# Nanobody variants against a Kocuria helix-turn-helix DNA-binding domain protein

The target is a helix-turn-helix DNA-binding domain protein from Kocuria; the sequence shown may be one domain of it. The binder is a nanobody, and both chains are numbered sequentially as shown.

Target sequence: MSSADSSSETLGGLTATAAQRDREKREAVQRRNAAIRAARRDGARPADLTRESALHPQMVYRIISAASPEPEAGDVAALAEAARTATTRYEDALTRRNDAIRAAVDDGMKVVEVMEATGLSHQTIHVVRKDATTH

Starting nanobody, the first baseline: QVQLVESGGGLVQAGGSLRLSCAASGSISSINLMGWYRQAPGKQRELVAAITSKGVIIYADSVKGRFTLSRDNAKNTVYLQMNSLKPEDTAVYYCNVRDRREYWGQGTQVTVSS

Here is the predicted structure of the unmutated complex.
């Protein structure tokens, strides 16, 4: 059974969730791109790939131009939607993680304690804190 | 000035449970960090768990899944539920509160016998 306390409420859990969503996003994007390349090799026109994926034309051009070790067939429209969903979930998890880091430091948690709880580098934590102060 | 009153320590057999509490009184900001540190003989004091005023929690790796930290903001009290206790959990446990200043309790002994 899942433990809601350890995953959704702790700083370590929020960090682990963000890392998992990042992996899921990367996998979804990789599958989408492989399907675009496979369809291109089967004769699909870049304009059709743009319409089916709903990506910007520049992105489609970059995808079909990139070297790829193994293309994998798939439904371009469905895989592009899955990639968008995974990207949104990652961005949400990252925002929650970063807000919790800032709140913890504001309440007096030391940076080394945040590093230990999250496994994140000092540089990453510095960037997270600096983004909050650049308003 | 802030006063911290700790309770709940003692002697317990391995596998047993204890619940520590720490009540903070006096002039304390609503924005604060409350938690527990422990120190075994000959070792440096180490963080056990801490909770922010907004409920963000950290745990030391050695206690994850066994210890649960919670706080009651209305009472300015933090609780540490310690389950599945091991002999290596034997230490003096100190309440810690940070509110622009840092406050420590007197410490409460936890001894886990095999």
């Amino acid at each position: 059974m899942s433990s809601a306390d350890s995953s959704s409420e702790t700083l370590g859990g929020l960090t682990a969730t963000a890392a998992q969503r990042d992996r899921e996003k990367r996998e979804a994007v990789q599958r989408r791109n492989a399907a675009i390349r496979a369809a291109r090799r089967d004769g699909a026109r870049p304009a059709d790939l743009t319409r089916e994926s709903a990506l910007h034309p520049q992105m489609v051009y970059r995808i079909i131009s990139a070297a790829s070790p193994e293309p994998e067939a798939g439904d371009v429209a469905a895989l592009a939607e899955a990639a968008r969903t995974a990207t949104t979930r990652y961005e949400d998890a990252l925002t929650r993680r970063n807000d919790a880091i800032r709140a913890a430091v504001d309440d007096g948690m030391k940076v080394v304690e945040v590093m230990e709880a999250t496994g994140l580098s000092h540089q990453t934590i510095h960037v997270v804190r600096k983004d909050a102060t650049t308003h | 000035q802030v006063q911290l009153v700790e309770s709940g320590g003692g002697l317990v057999q391995a596998g047993g449970s204890l619940r520590l509490s720490c009540a903070a009184s006096g002039s304390i900001s609503s924005i604060n960090l409350m938690g527990w540190y422990r120190q075994a003989p000959g070792k440096q004091r180490e963080l056990v768990a801490a909770i922010t005023s907004k409920g963000v929690i950290i745990y030391a790796d050695s206690v994850k899944g066994r210890f649960t930290l919670s706080r009651d903001n209305a009472k300015n009290t933090v609780y540490l539920q310690m389950n599945s206790l091991k002999p290596e959990d034997t230490a003096v446990y100190y309440c810690n509160v940070r509110d622009r200043r840092e406050y420590w309790g007197q410490g409460t002994q936890v001894t886990v016998s095999s």

All structures and binding effects described here were computed, and none was measured in a laboratory.

## Trial 1: L33->M + S53->K + R98->K

In the baseline, L33 in CDR1 packed against D107 and M109 of the target. S53 in CDR2 hydrogen-bonded to the target's D107 through both its backbone and its side chain. R98 in CDR3 formed a salt bridge with the target's E113 and a side-chain hydrogen bond to the backbone of G108, despite sitting near the like-charged K110.

The variant was inferior by the score, so the baseline stayed. None of the three new side chains was placed reliably. Lysine keeps arginine's positive charge but has a smaller, simpler head group, which may have served E113 and G108 less well.

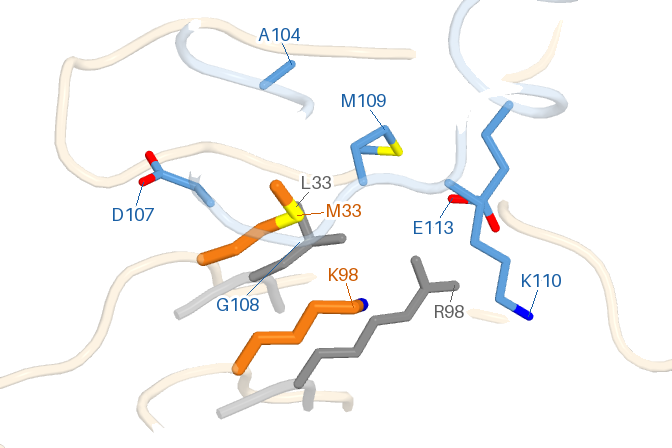
Close-up of R98->K and L33->M, with the old side chains gray, the new ones orange and the target's A104, D107, G108, M109, K110 and E113 blue. These views use one predicted model apiece and draw its polar contacts as dashes; a bond that most other predictions lack is treated as absent in the text.

## Trial 2: N32->R + T52->Y + Y59->T

N32 in CDR1 made only slight contact with the target's D107. In CDR2, T52 rested against A104 and D107 of the target, while Y59 covered its T10.

This variant was predicted to be strongly deleterious, and the baseline was kept. The model offered no dependable position for any of the new residues. Tyrosine is far bulkier than threonine, so crowding at position 52 is one possible cause.

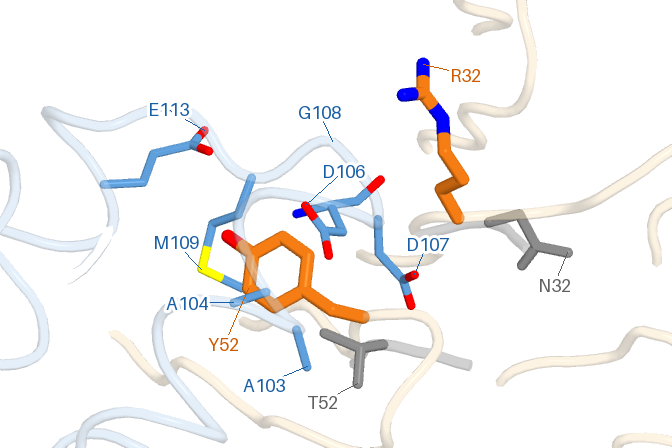
Close-up of T52->Y and N32->R laid onto the earlier design's pose, with the target's A103, A104, D106, D107, G108, M109 and E113.

## Trial 3: I31->V + I58->P + R98->S

I31 in CDR1 packed on the target's D107. I58 in CDR2 sat among L11, M109 and A117, a largely greasy patch of the target. R98 still held E113 and G108.

The mutations were predicted to diminish binding by a wide margin, and none was carried forward. The new contacts could not be modelled with confidence. Serine has no charge to pair with the target's E113, which probably contributed.

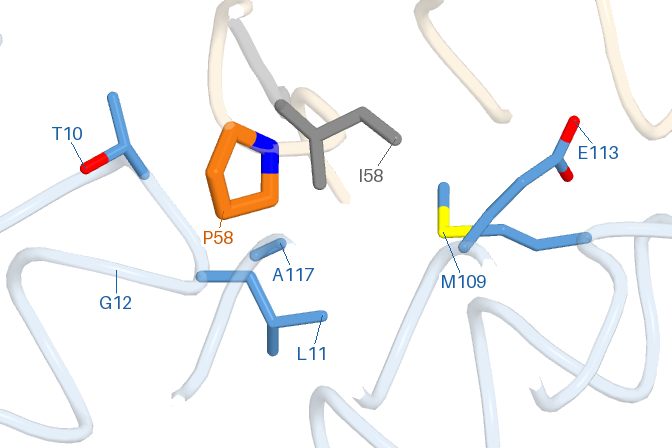
Close-up of I58->P laid onto the earlier design's pose, with the target's T10, L11, G12, M109, E113 and A117.

## Trial 4: S53->H + V56->K + I57->L

All three positions lie in CDR2. S53 made its paired hydrogen bonds to the target's D107, and V56 nestled against L11 and A100. I57 packed on T10 and shared a backbone-to-backbone hydrogen bond with L11.

The modelled interaction became much weaker, leaving the baseline in place. No new side chain had a trustworthy placement. Lysine's charge seems a poor match for the nonpolar L11 and A100 that valine had touched.

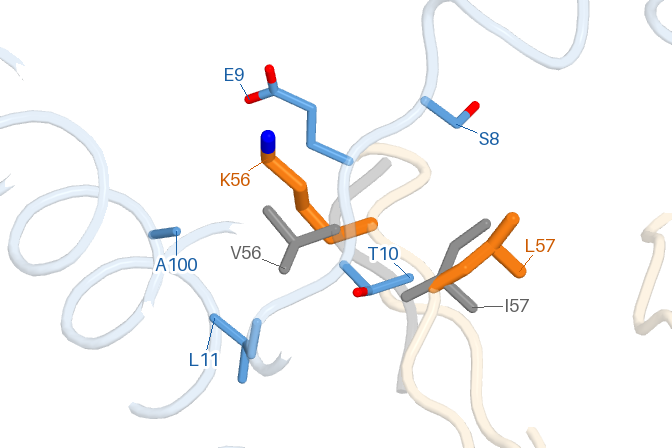
Close-up of I57->L and V56->K, with the target's S8, E9, T10, L11 and A100.

## Trial 5: K54->F + G55->S + Y59->F

These are CDR2 positions too. K54 lay at the edge of the target's A103 and D107, G55 lightly met its E9, and Y59 covered its T10.

The variant was expected to be a weaker binder, so the baseline did not change. Where the new residues settled remained uncertain. Phenylalanine removes a positive charge from the neighborhood of the acidic D107, which may have cost some attraction.

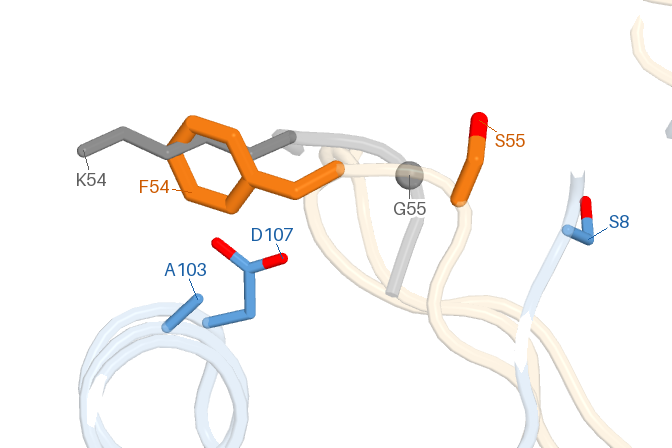
Close-up of K54->F and G55->S, with the target's S8, A103 and D107.

## Trial 6: N32->K + S53->K + R98->N

N32 sat at the margin of the target's D107, S53 hydrogen-bonded to that same residue, and R98 bridged to E113 and G108.

Binding was predicted to diminish, and the baseline survived. The modelled positions of the replacements were too uncertain to interpret. Asparagine is polar but uncharged, so it cannot replace the salt bridge to E113. Any benefit from two new lysines near D107 was not enough to offset the losses.

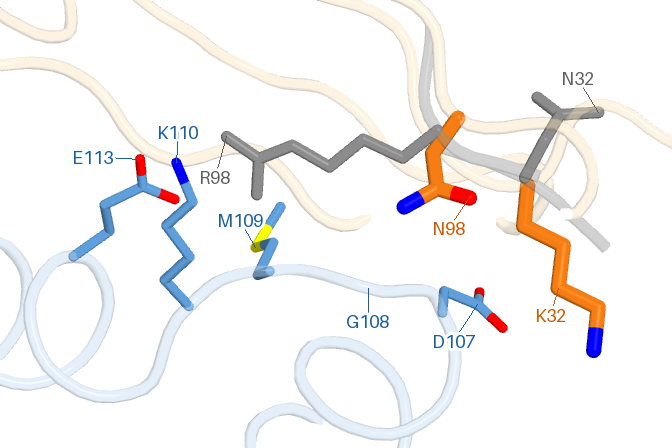
Close-up of R98->N and N32->K, with the target's D107, G108, M109, K110 and E113.

## Trial 7: L33->Q + I58->M

L33 packed on the target's D107 and M109, and I58 on its L11, M109 and A117. Both binder side chains therefore met M109.

By the score, this variant was far inferior, and neither mutation was retained. The model did not settle on a clear arrangement for either one. Glutamine's polar end may suit the surface of M109 less well than leucine did, though the share owed to each mutation is unknown.

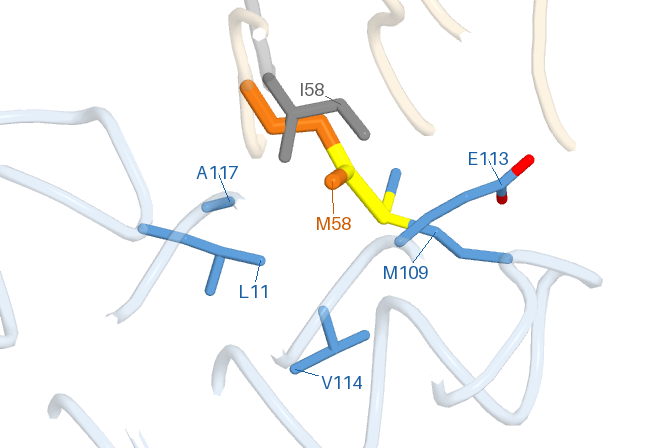
Close-up of I58->M, with the target's L11, M109, E113, V114 and A117.

## Trial 8: V56->D + R98->I + E102->S

V56 packed on L11 and A100 of the target, and R98 paired with E113 and G108. E102, in CDR3, had no steady contact with the target.

The combination was predicted to be highly deleterious, so the baseline was unchanged. Its new contacts were left unresolved. Isoleucine has neither the charge nor the hydrogen-bonding groups that arginine had offered to E113 and G108, a likely handicap.

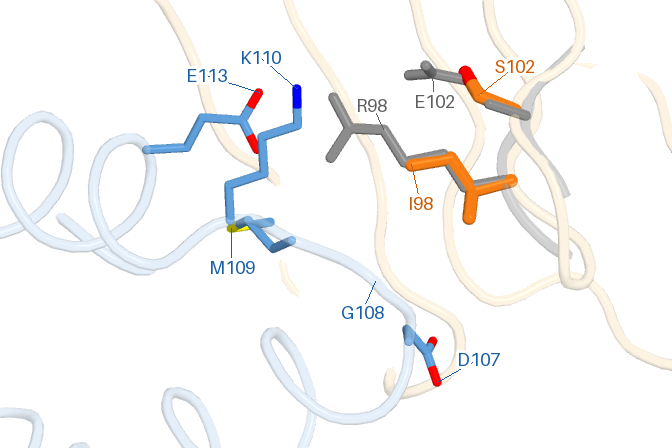
Close-up of R98->I and E102->S laid onto the earlier design's pose, with the target's D107, G108, M109, K110 and E113.

## Trial 9: I31->H + S53->T + G55->L

I31 packed on the target's D107, S53 hydrogen-bonded to it, and G55 only brushed E9.

This variant was predicted to boost binding greatly and became the new baseline, with all three mutations carried forward. H31 still packed on D107 and added a hydrogen bond to it. T53 preserved both of serine's hydrogen bonds and also packed on D107. L55 reached S7 and S8, while its backbone bonded with that of E9. A plausible reason is that leucine supplied a side chain where glycine had none, but the three effects were not separated.

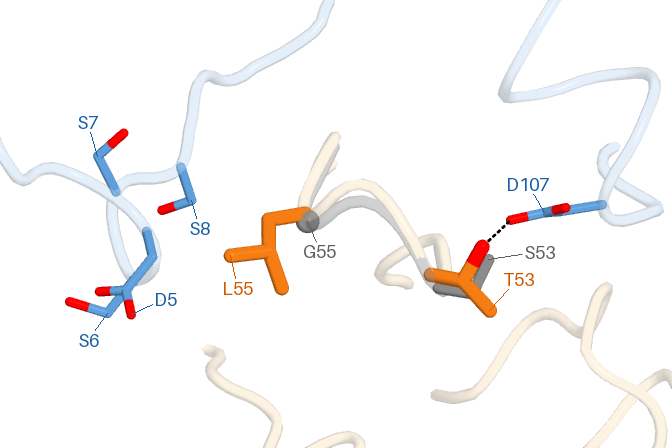
Close-up of G55->L and S53->T, with the target's D5, S6, S7, S8 and D107.

## Trial 10: T52->S + L55->Y

T52 packed on the target's A104 and D107. L55, introduced in the previous trial, packed on S7 and S8 and held its backbone hydrogen bond with E9.

The variant was superior by the score, a plain improvement, and both mutations entered the baseline. S52 kept its contact with D107 but lost A104. Y55 stayed on S8 and kept the backbone bond with E9, but no longer packed on S7. These contacts do not explain the gain; tyrosine's polar hydroxyl may simply suit this serine-rich stretch better than leucine.

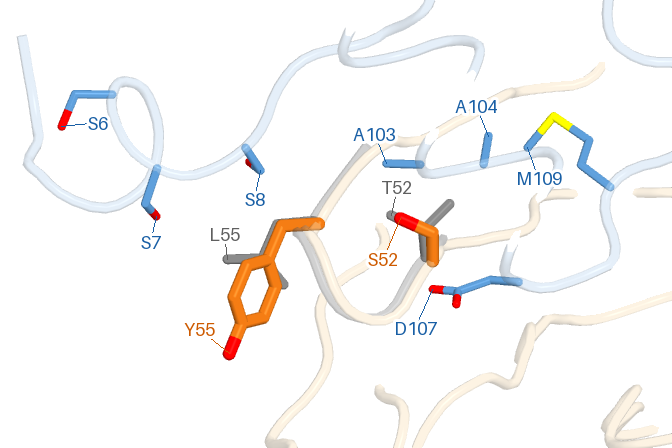
Close-up of L55->Y and T52->S, with the target's S6, S7, S8, A103, A104, D107 and M109.

## Trial 11: L33->K + I57->N + Y59->H

In the updated baseline, L33 packed on the target's M109 and made a backbone-to-backbone hydrogen bond with D107. I57 packed on T10 and made similar backbone bonds with E9 and L11. Y59 also covered T10.

The variant was expected to be a much weaker binder, and the baseline held. None of the substitutions had a well-defined position. Asparagine gives up isoleucine's nonpolar surface, which may have weakened the packing at T10.

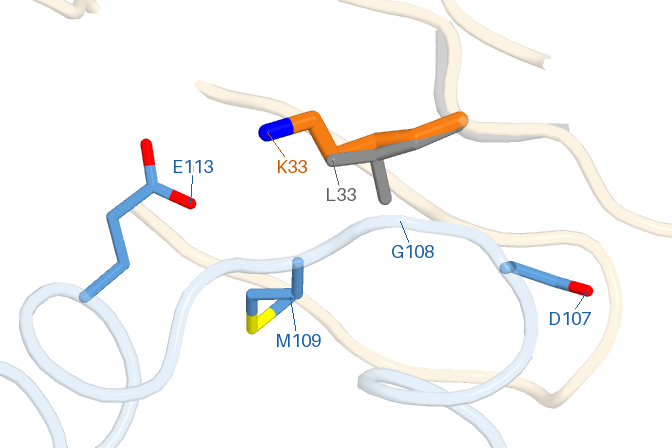
Close-up of L33->K laid onto the earlier design's pose, with the target's D107, G108, M109 and E113.

## Trial 12: L33->F + T53->L + I57->T

L33 and I57 had the roles just described. T53 contacted the target's D107 through backbone and side-chain hydrogen bonds as well as packing.

The modelled interaction weakened severely, so no mutation was adopted. The replacements could not be positioned with assurance. Leucine's side chain cannot hydrogen-bond to D107 as threonine's did, which is a reasonable partial explanation.

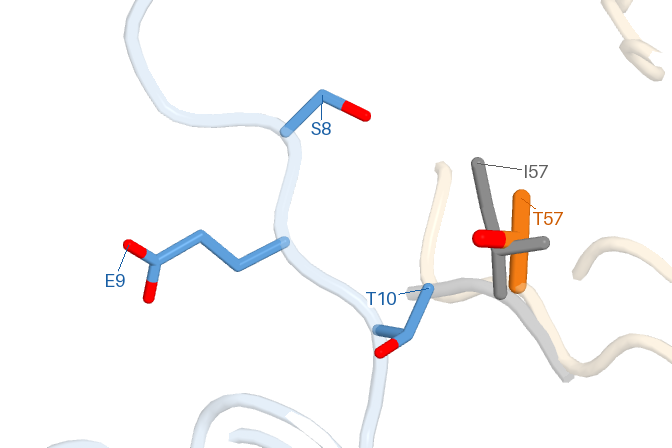
Close-up of I57->T, with the target's S8, E9 and T10.

## Trial 13: L33->D + Y55->D + I58->G

L33 met the target's D107 and M109, Y55 met S8 and E9, and I58 packed among L11, M109 and A117.

A large drop in binding was predicted, and the baseline remained. The modelled contacts were again too unsure to read. Two added aspartates would place negative charge near the target's own acidic D107 and E9, so repulsion is a likely factor.

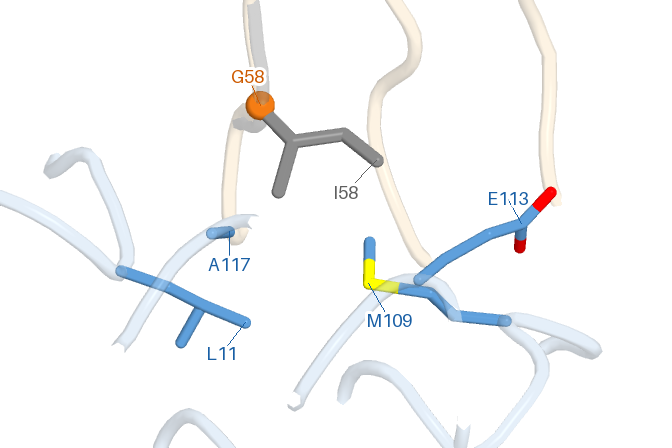
Close-up of I58->G laid onto the earlier design's pose, with the target's L11, M109, E113 and A117.

## Trial 14: H31->I + S52->T

H31 hydrogen-bonded to the target's D107, and S52 packed on that same residue. Both mutations restored residues from the starting nanobody.

The pair was predicted to be strongly deleterious, and the baseline kept H31 and S52. Here the new contacts were clear: I31 packed on D107 without a hydrogen bond, while T52 touched A104 as well as D107. Elsewhere, T53 stopped packing on D107 and K54 on A103. Isoleucine's inability to hydrogen-bond through its side chain probably mattered.

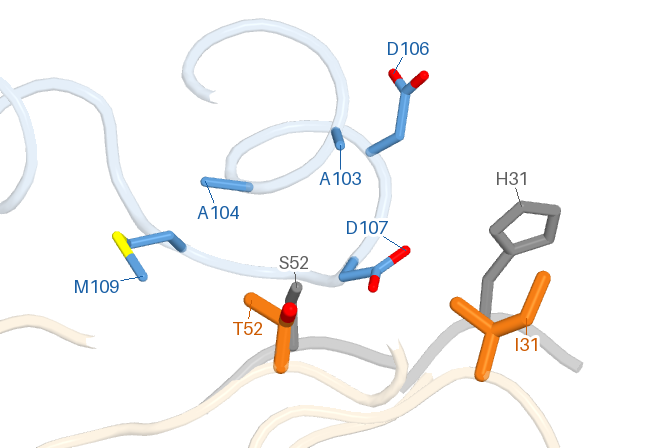
Close-up of S52->T and H31->I, with the target's A103, A104, D106, D107 and M109.

## Trial 15: T53->S + R98->I

T53 packed on and hydrogen-bonded to the target's D107. R98 held E113 and G108 and now also packed along K110.

The variant was far inferior by the score and was set aside. S53 retained both hydrogen bonds but lost the packing on D107. I98 made only faint contact with D107 and G108. L33 gained packing on D107, and L47 on E113, without compensating. Losing arginine's charge opposite E113 is the likeliest cause.

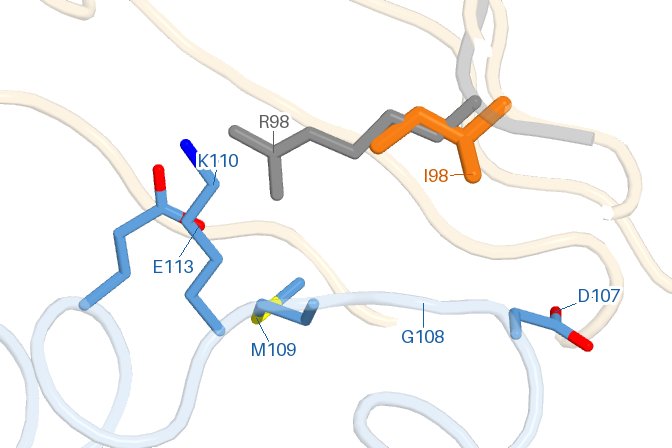
Close-up of R98->I, with the target's D107, G108, M109, K110 and E113.

## Trial 16: N32->Y + V56->F

N32 lay beside the target's D107 with little contact, and V56 packed on L11 and A100.

The two mutations were predicted to weaken binding greatly, and the baseline stood. Neither aromatic residue had a convincing placement. Phenylalanine is much larger than valine and may not fit well against L11 and A100.

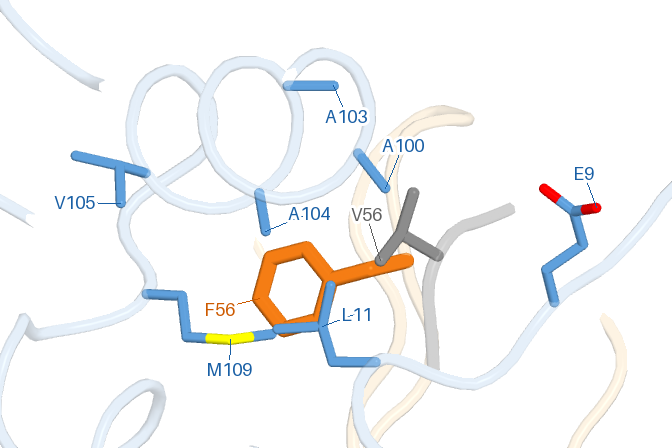
Close-up of V56->F laid onto the earlier design's pose, with the target's E9, L11, A100, A103, A104, V105 and M109.

## The best design

The overall best was the variant from Trial 10. It differs from the starting nanobody by I31->H, T52->S, S53->T and G55->Y, and is predicted to bind far more strongly. Its modelled interface carries moderate confidence.

Final sequence: QVQLVESGGGLVQAGGSLRLSCAASGSISSHNLMGWYRQAPGKQRELVAAISTKYVIIYADSVKGRFTLSRDNAKNTVYLQMNSLKPEDTAVYYCNVRDRREYWGQGTQVTVSS

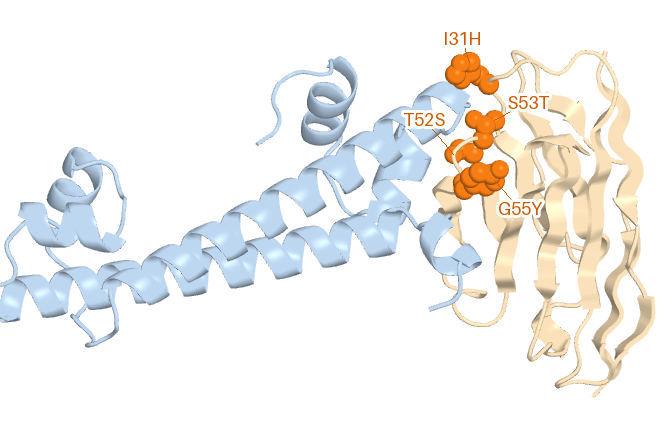
The whole final complex, with the target pale blue, the binder pale orange and the side chains that differ from the start shown as orange spheres.

## What this target wants from a binder

The predictions favor a binder that surrounds the target's D107 with small, hydrogen-bonding side chains: H31, S52 and T53. Lysine, histidine and leucine at position 53 all appeared in weaker variants, so positive charge near D107 was not sufficient by itself.

R98 is best left as arginine, facing E113 and G108. Lysine, serine, asparagine and isoleucine all accompanied predicted losses, although other mutations were always present.

At position 55, leucine and then tyrosine came with gains, whereas serine and aspartate came with losses. A sizeable side chain beside S8 therefore looks useful, and an acidic one near E9 looks risky.

V56, I57 and I58 form a nonpolar strip against T10, L11, A100, M109 and A117. The predictions favor keeping it unchanged: polar, charged, bulkier or merely different nonpolar replacements all scored worse. L33 and Y59 likewise tolerated none of the substitutions tried. Since every trial combined mutations, these are cautious preferences, not proof about any single residue.